The target is a DUF2493 domain-containing protein from Archaea.

Target sequence: MTEHTGQQTVESFGSQDLNKDGAIINLAIVGSSRFYDFEIFEKIIEEWVDKFGYPDLIIVGGASGVDYMAERWSDANIIPIAVFSEEWSDSTRSLVDRGRAEAPNTLTEKILKGATHILAIPSETSKWTRVIINEANKRKIPIEKHEV

Starting binder sequence: SKRERIKEYIESFIERHEPTLELIERAAAASPGAAEEVRRLRLAFYESPDYQEFRIGLREINRQ

Predicted starting complex, target first:
Amino acid sequence: MTEHTGQQTVESFGSQDLNKDGAIINLAIVGSSRFYDFEIFEKIIEEWVDKFGYPDLIIVGGASGVDYMAERWSDANIIPIAVFSEEWSDSTRSLVDRGRAEAPNTLTEKILKGATHILAIPSETSKWTRVIINEANKRKIPIEKHEV
Amino acid sequence: SKRERIKEYIESFIERHEPTLELIERAAAASPGAAEEVRRLRLAFYESPDYQEFRIGLREINRQ
Repeated sequence: MTEHTGQQTVESFGSQDLNKDGAIINLAIVGSSRFYDFEIFEKIIEEWVDKFGYPDLIIVGGASGVDYMAERWSDANIIPIAVFSEEWSDSTRSLVDRGRAEAPNTLTEKILKGATHILAIPSETSKWTRVIINEANKRKIPIEKHEV
Repeated sequence: SKRERIKEYIESFIERHEPTLELIERAAAASPGAAEEVRRLRLAFYESPDYQEFRIGLREINRQ
């Protein structure tokens, strides 16, 4: 099977130093699974790009809402995207993060290990996204937060 | 502006590769569950030399 899992995609695209300058941008995008306003999402990510540059790779957990919009945006901008669908054991998982307090611990670790930068788009009910924010701060991973 | 140059650079590349990208999009319409196949096809395209040249150029624009 030639399937590209989230981990395989990070391994393939996450360390490519094509200009030999070490300035690799692997952007993990996390956020509300219930937020679907693509116009607001697009404004947020375009402002991020203005500040930090165009990503070499995007990393998402494979949930609905923000994760889904990141997948659409990456496709429209032809950016490789790592989707960690395998970290959720449910075949209907794209709709699974319904405000649960936590994602699988392996998902959290793989996202944080793959990321050079994080963009977080939490809502009032987001719990796992705020765990990611806290962990990113502890690990000194550059993170931008935009409440929705 | 830099943002406009980046957008034009991306759009020009998409236009040059429109036949390949359209084939990938047709695969997406083929059946339920096609999303994983589309992602696999896109990643294979992103491994191509033409895409790698595009990424190098994009990073050069970003550094300006």

Every structure and every effect described here is computed, with the effects read from how well each predicted interface scores; none of it is measured.

The first design carries the mutation E60A. E60 sits on the binder's helix 3 and hydrogen-bonds to the target's N19, in a loop. The change is predicted to be damaging, and the parent sequence stays as it was. A60 makes only slight contact with N19, probably because alanine's small, nonpolar side chain cannot replace the hydrogen bond.

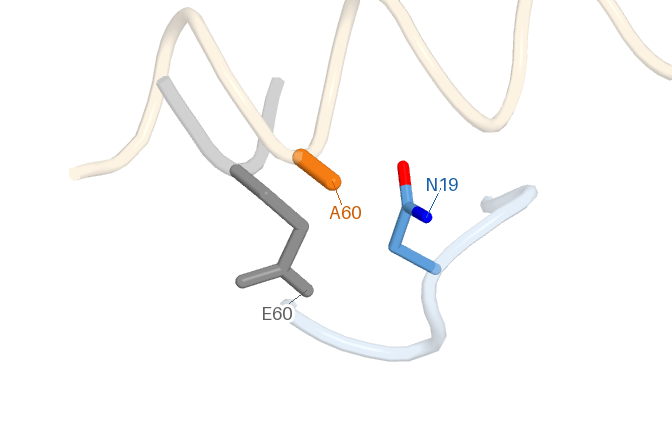
E60A, with the old side chain in gray, the new one in orange and the target's N19 in blue. The close-ups each come from a single predicted structure, whose polar contacts are dashed; only those that persist from model to model count as bonds in the text.

The next design combines Y46W/L58F/N62I. On helix 2, Y46 packs against the target's F13, I78, I79 and P80. On helix 3, L58 packs on the target's Y54, and N62 lies loosely near G53 and Y54. Together the three mutations are predicted to be strongly damaging, so none is kept. W46 now reaches F13, P80 and I81 but loses I78 and I79, while F58 still packs on Y54. Tryptophan's extra bulk may fit poorly here, but the design cannot separate the three effects.

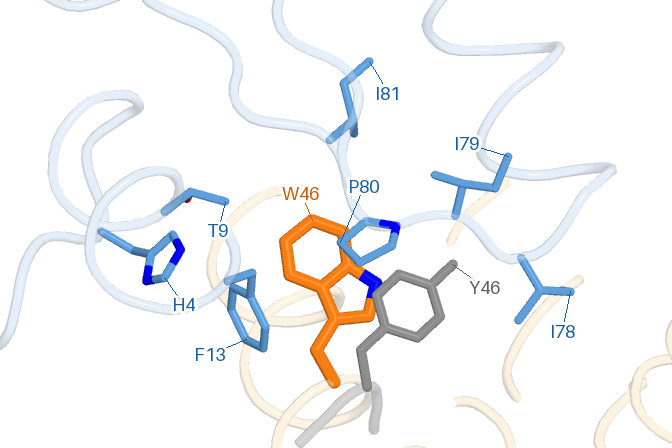
Y46W, shown with the target's H4, T9, F13, I78, I79, P80 and I81.

F13W/R42F/Y46L changes one residue on helix 1 and two on helix 2. The binder's F13 packs on the target's I78, R42 forms a salt bridge with D75 and hydrogen-bonds to its backbone, and Y46 covers the F13 and I78–P80 patch. This combination is predicted to be strongly damaging, and the parent sequence is unchanged. The model no longer places the binder reliably, so there are no new contacts to interpret. Losing R42's positive charge opposite D75 may contribute, though its share is unknown.

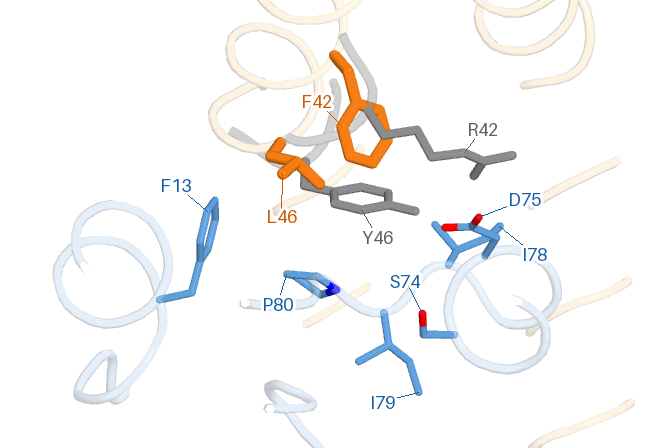
Y46L and R42F, shown with the target's F13, S74, D75, I78, I79 and P80.

I6V trims a helix 1 residue that packs on the target's Y54. The mutation is predicted to be tolerated, with no clear gain, and the parent sequence keeps I6. V6 still packs on Y54, which fits the small difference between two branched, greasy side chains.

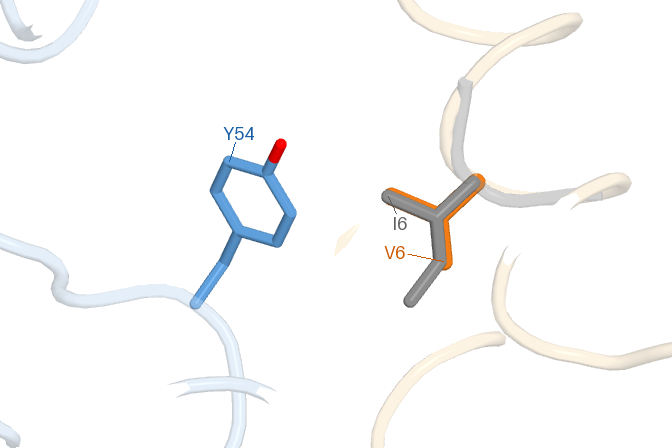
I6V, shown with the target's Y54.

I10F/F13Y/F54Y alters three hydrophobic positions. I10, on helix 1, packs on the target's Y54 and I78; F13, also on helix 1, and F54, on helix 3, both pack on I78. The combination is predicted to be damaging and is dropped. F10 gives up Y54 for N77, while Y13 and Y54 of the binder remain on I78. Adding two hydroxyls beside a greasy isoleucine may carry a cost, but the three mutations are not separated.

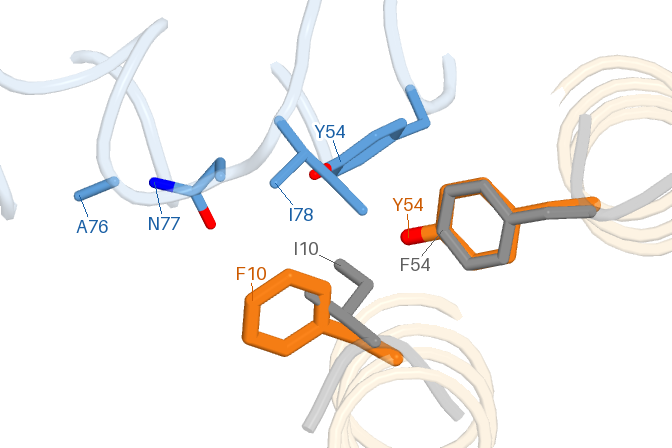
I10F and F54Y, shown with the target's Y54, A76, N77 and I78.

L43H swaps a greasy helix 2 residue that packs on the target's H4, T9, F13 and P80. This one is predicted to be tolerated, about level with the parent sequence, which keeps L43. H43 loses P80 but holds H4, T9 and F13 and gains a hydrogen bond to T9. That new polar contact plausibly offsets the lost hydrophobic one.

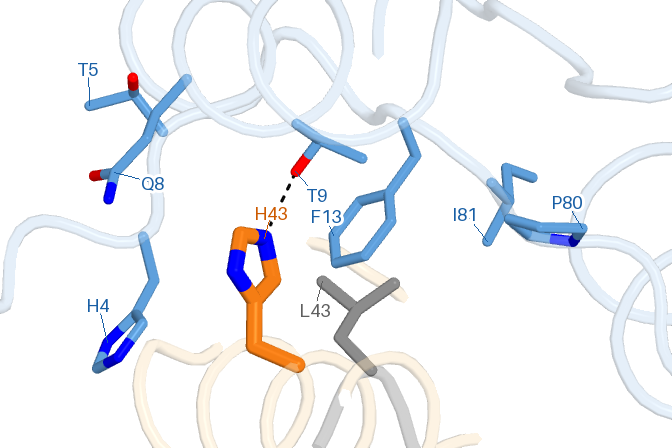
L43H, shown with the target's H4, T5, Q8, T9, F13, P80 and I81.

Y51K replaces a helix 3 tyrosine that packs on the target's I78 and P80 and hydrogen-bonds to the backbone of I78. The mutation is predicted to be strongly damaging, and Y51 remains. The binder no longer has a dependable predicted placement. Lysine brings a charge and no aromatic ring, which probably suits this hydrophobic loop badly.

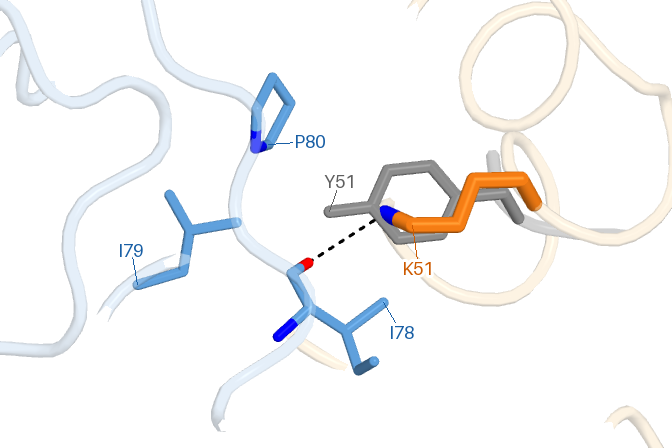
Y51K, shown with the target's I78, I79 and P80.

R40A shortens a helix 2 residue that makes only loose contact with the target's T2, E3 and H4, near its N-terminus. It is predicted to be damaging, so R40 stays. A40 has no lasting contact with the target, and elsewhere R39 loses its salt bridge with E71. Removing a positive charge near E3 may matter, but such slight contacts don't fully explain the result.

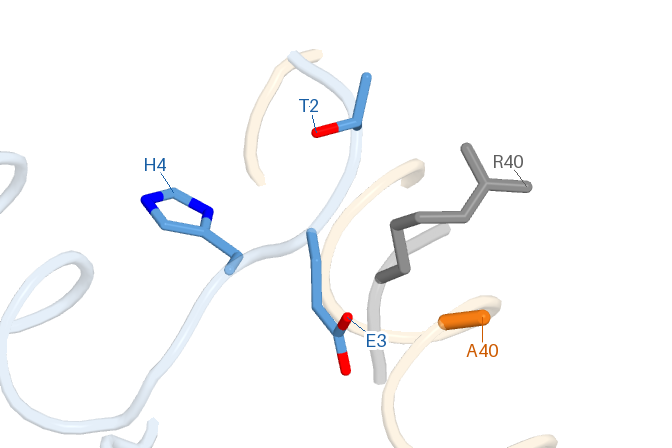
R40A, shown with the target's T2, E3 and H4.

E8R reverses the charge of a helix 1 residue that has no lasting contact with the target. The swap is predicted to be tolerated, and the parent sequence keeps E8. R8 makes no lasting contact either, which is consistent with the lack of effect.

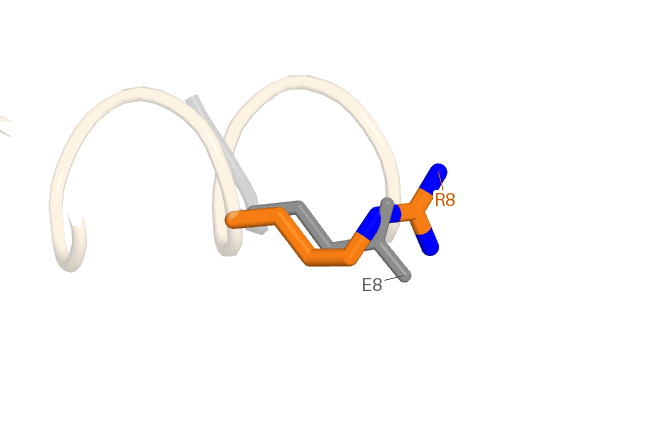
E8R, with no target residue close enough to be drawn.

F54G removes the whole side chain of the helix 3 phenylalanine that packs on the target's I78. Predicted to be strongly damaging, it is not carried forward. The binder's placement becomes unreliable in the model. Glycine has no side chain to cover I78 and also tends to loosen helices, and either could contribute.

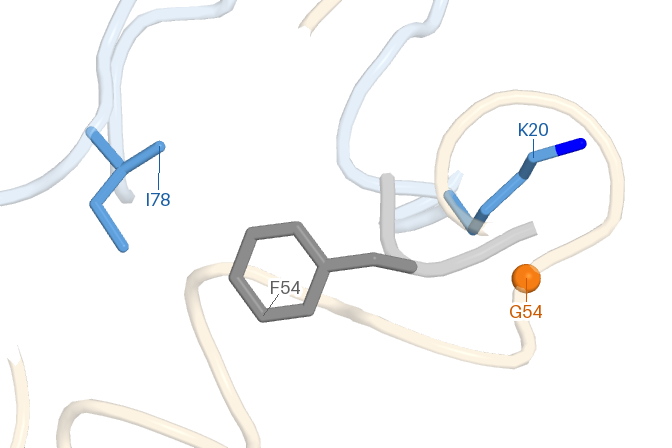
F54G, shown with the target's K20 and I78.

Y46Q returns to the helix 2 tyrosine that packs on the target's F13, I78, I79 and P80, this time with a polar, non-aromatic replacement. The mutation is predicted to be damaging, and Y46 is retained. Q46 packs only on F13, and nearby L43 loses T9 and P80. A polar amide is probably a poor cover for this greasy patch.

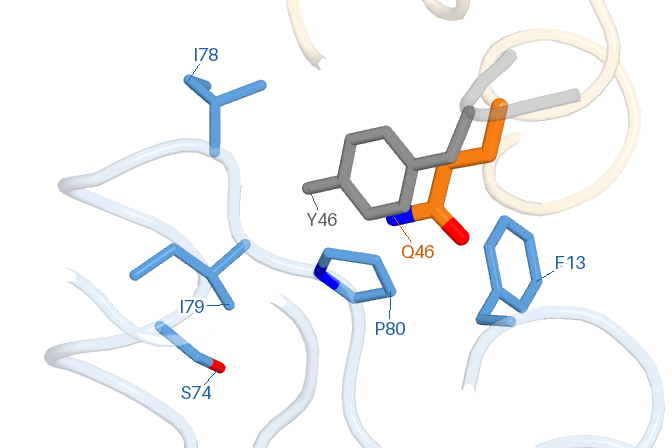
Y46Q, shown with the target's F13, S74, I78, I79 and P80.

Y46F, at the same position, keeps the ring and removes the hydroxyl. It is predicted to be strongly advantageous, and F46 becomes part of the parent sequence. F46 packs on the target's F13, I78 and P80. The whole binder also shifts: K2 gains a salt bridge with D50 and F45 now packs on I78, while I6 and I10 leave Y54. Burying a ring without a polar group probably suits the patch better, though the shift may account for part of the gain.

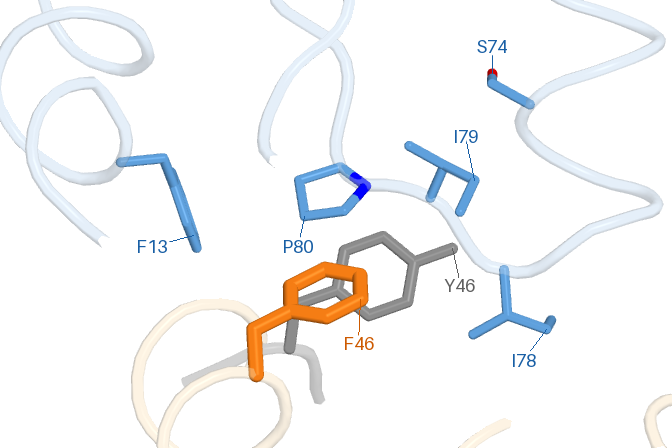
Y46F, shown with the target's F13, S74, I78, I79 and P80.

I56L is tested in this new pose, where I56, on helix 3, packs on the target's K20. The mutation is predicted to be strongly damaging, and I56 stays. L56 packs on N19 instead, and the pose shifts again: K2 loses its salt bridge with D50 and R55 its hydrogen bond to N19. Leucine is as greasy as isoleucine but differently branched, so shape rather than polarity may be the issue.

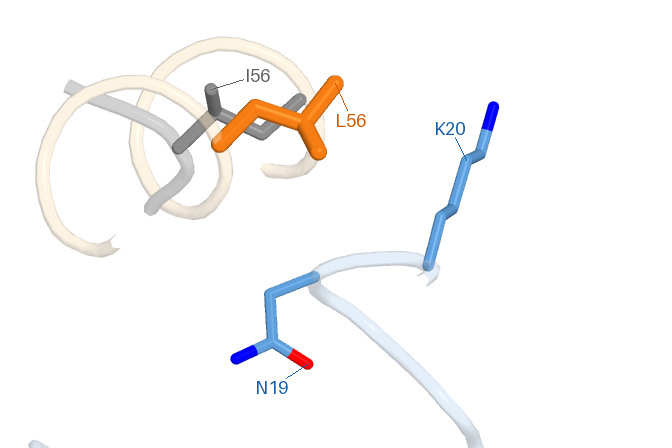
I56L, shown with the target's N19 and K20.

R16A/R39F/I56L repeats that leucine alongside two other mutations. R16, on helix 1, has no lasting contact; R39, on helix 2, lies loosely near the target's Q8 and S12; I56 packs on K20. The set is predicted to be tolerated, and the parent sequence doesn't change. F39 packs on H4, S12 and F13, and L56 this time keeps K20. The added aromatic contact may offset the cost of L56, but R16A cannot be ruled out as a contributor.

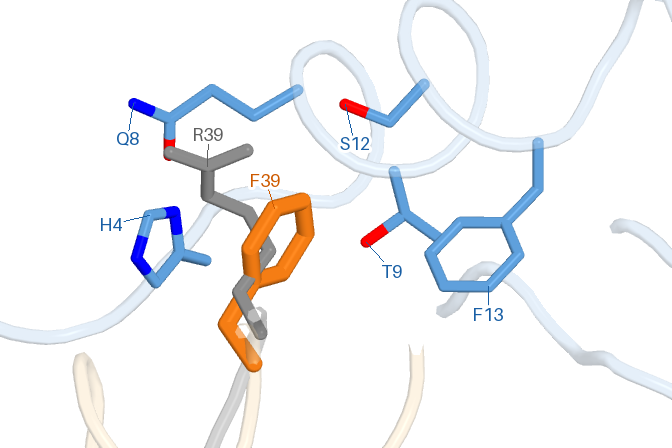
R39F, shown with the target's H4, Q8, T9, S12 and F13.

R3K exchanges one positive charge for another on helix 1. R3 forms a salt bridge with the target's D50, packs on E46 and hydrogen-bonds to that residue's backbone and to Y54. The mutation is predicted to be tolerated, and R3 is kept. K3 makes a salt bridge with E46 instead, so keeping a positive charge beside these acids is probably what matters most.

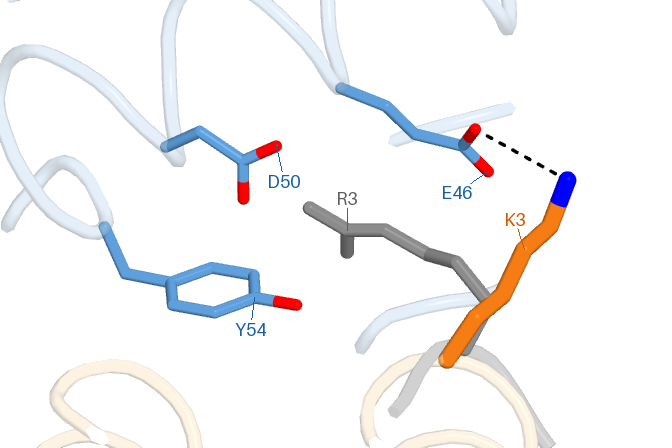
R3K, shown with the target's E46, D50 and Y54.

L58M changes the helix 3 leucine that packs on the target's Y54. Despite the similar character of the two side chains, the swap is predicted to be strongly damaging, and L58 remains. M58 still packs on Y54, but elsewhere E47 loses its hydrogen bond to Q16 and R55 its hydrogen bond to the backbone of Y54. The contacts at position 58 itself don't explain so large an effect.

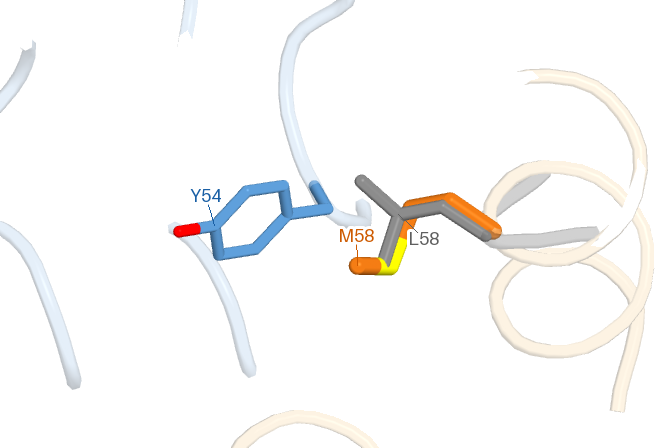
L58M, with the old binder laid onto the new pose and the target's Y54 shown.

K7R/R39F/R59N joins two helix 1 and helix 2 mutations to one on helix 3. K7 has no lasting contact, R39 lies loosely near the target's Q8 and S12, and R59 hydrogen-bonds to the backbone of N19 and K20 while packing on N19 and D21. The combination is predicted to be advantageous, and all three mutations join F46 in the parent sequence. F39 packs on H4, Q8 and T9, whereas N59 keeps only its packing on N19. The new aromatic contact is a plausible source of the gain, but the three effects are not isolated.

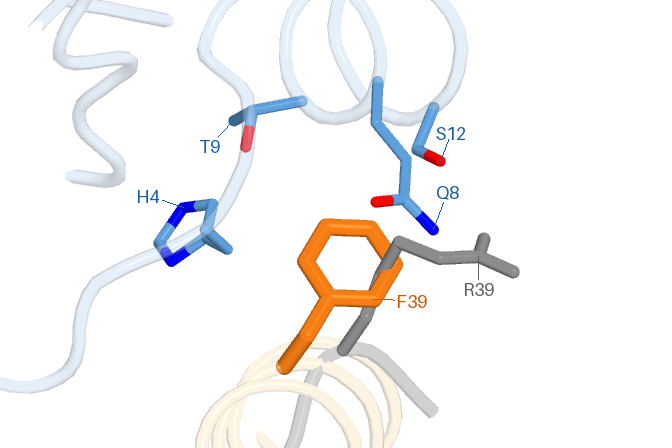
R39F, shown with the target's H4, Q8, T9 and S12.

R63E reverses a charge near the end of helix 3, at a residue with no lasting contact in this pose. It is predicted to be tolerated, and R63 stays. E63 makes no lasting contact either, so the small effect is unsurprising.

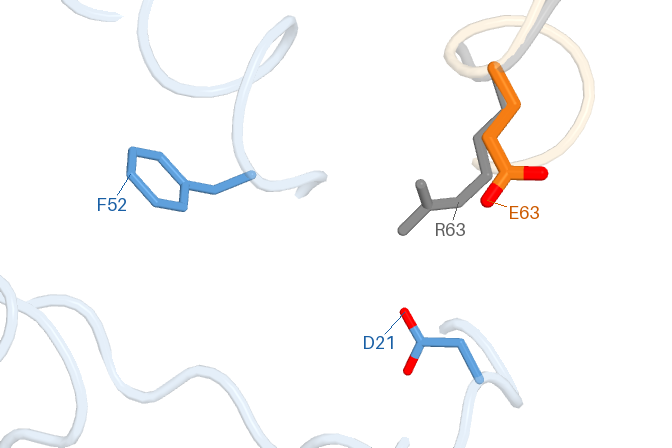
R63E, shown with the target's D21 and F52.

Y9H/E25K/A34G changes two residues on helix 1 and one on helix 2, none in lasting contact with the target. Together they are predicted to be tolerated, and the parent sequence is left alone. The replacements gain no target contacts, in keeping with positions that lie off the interface.

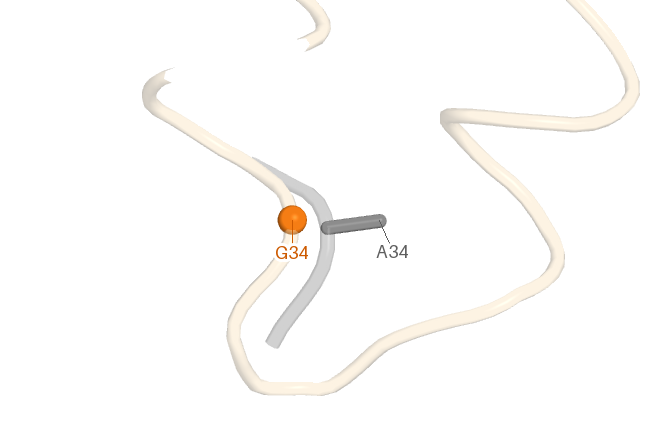
A34G, with no target residue close enough to be drawn.

The best design overall is therefore the parent sequence carrying K7R/R39F/Y46F/R59N, predicted to be a large improvement on the starting binder.

Final binder sequence: SKRERIREYIESFIERHEPTLELIERAAAASPGAAEEVFRLRLAFFESPDYQEFRIGLNEINRQ

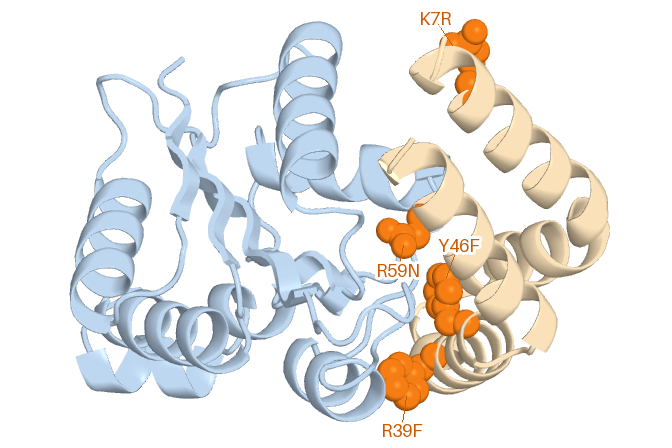
The whole final complex, with the target in pale blue, the binder in pale orange and the side chains that differ from the start as orange spheres.

The predictions favor a binder that covers the target's greasy patch, F13 and I78–P80, with aromatic side chains. Position 46 is the clearest case: phenylalanine is favored over tyrosine and glutamine, while tryptophan and leucine appear only in damaging combinations. On helix 3, Y51 and F54 also serve this patch; a lysine at 51 or a glycine at 54 is best avoided.

Around Y54, the predictions favor leucine at 58, since even methionine is costly, while position 6 accepts isoleucine or valine. Isoleucine is the safer choice at 56, because leucine is damaging alone and tolerated only alongside R16A/R39F. At 39, phenylalanine looks promising against H4, Q8 and T9, but it has only been tried with other mutations.

Charge matters at the edges. A positive residue at 3 suits the acidic E46 and D50, and arginine or lysine will do. E60 and R40 are better not cut back to alanine, although both were tested before the pose shifted. Positions 8 and 63, without lasting target contacts when tested, tolerate even charge reversal, so they offer room for other needs but little prospect of a stronger predicted interface.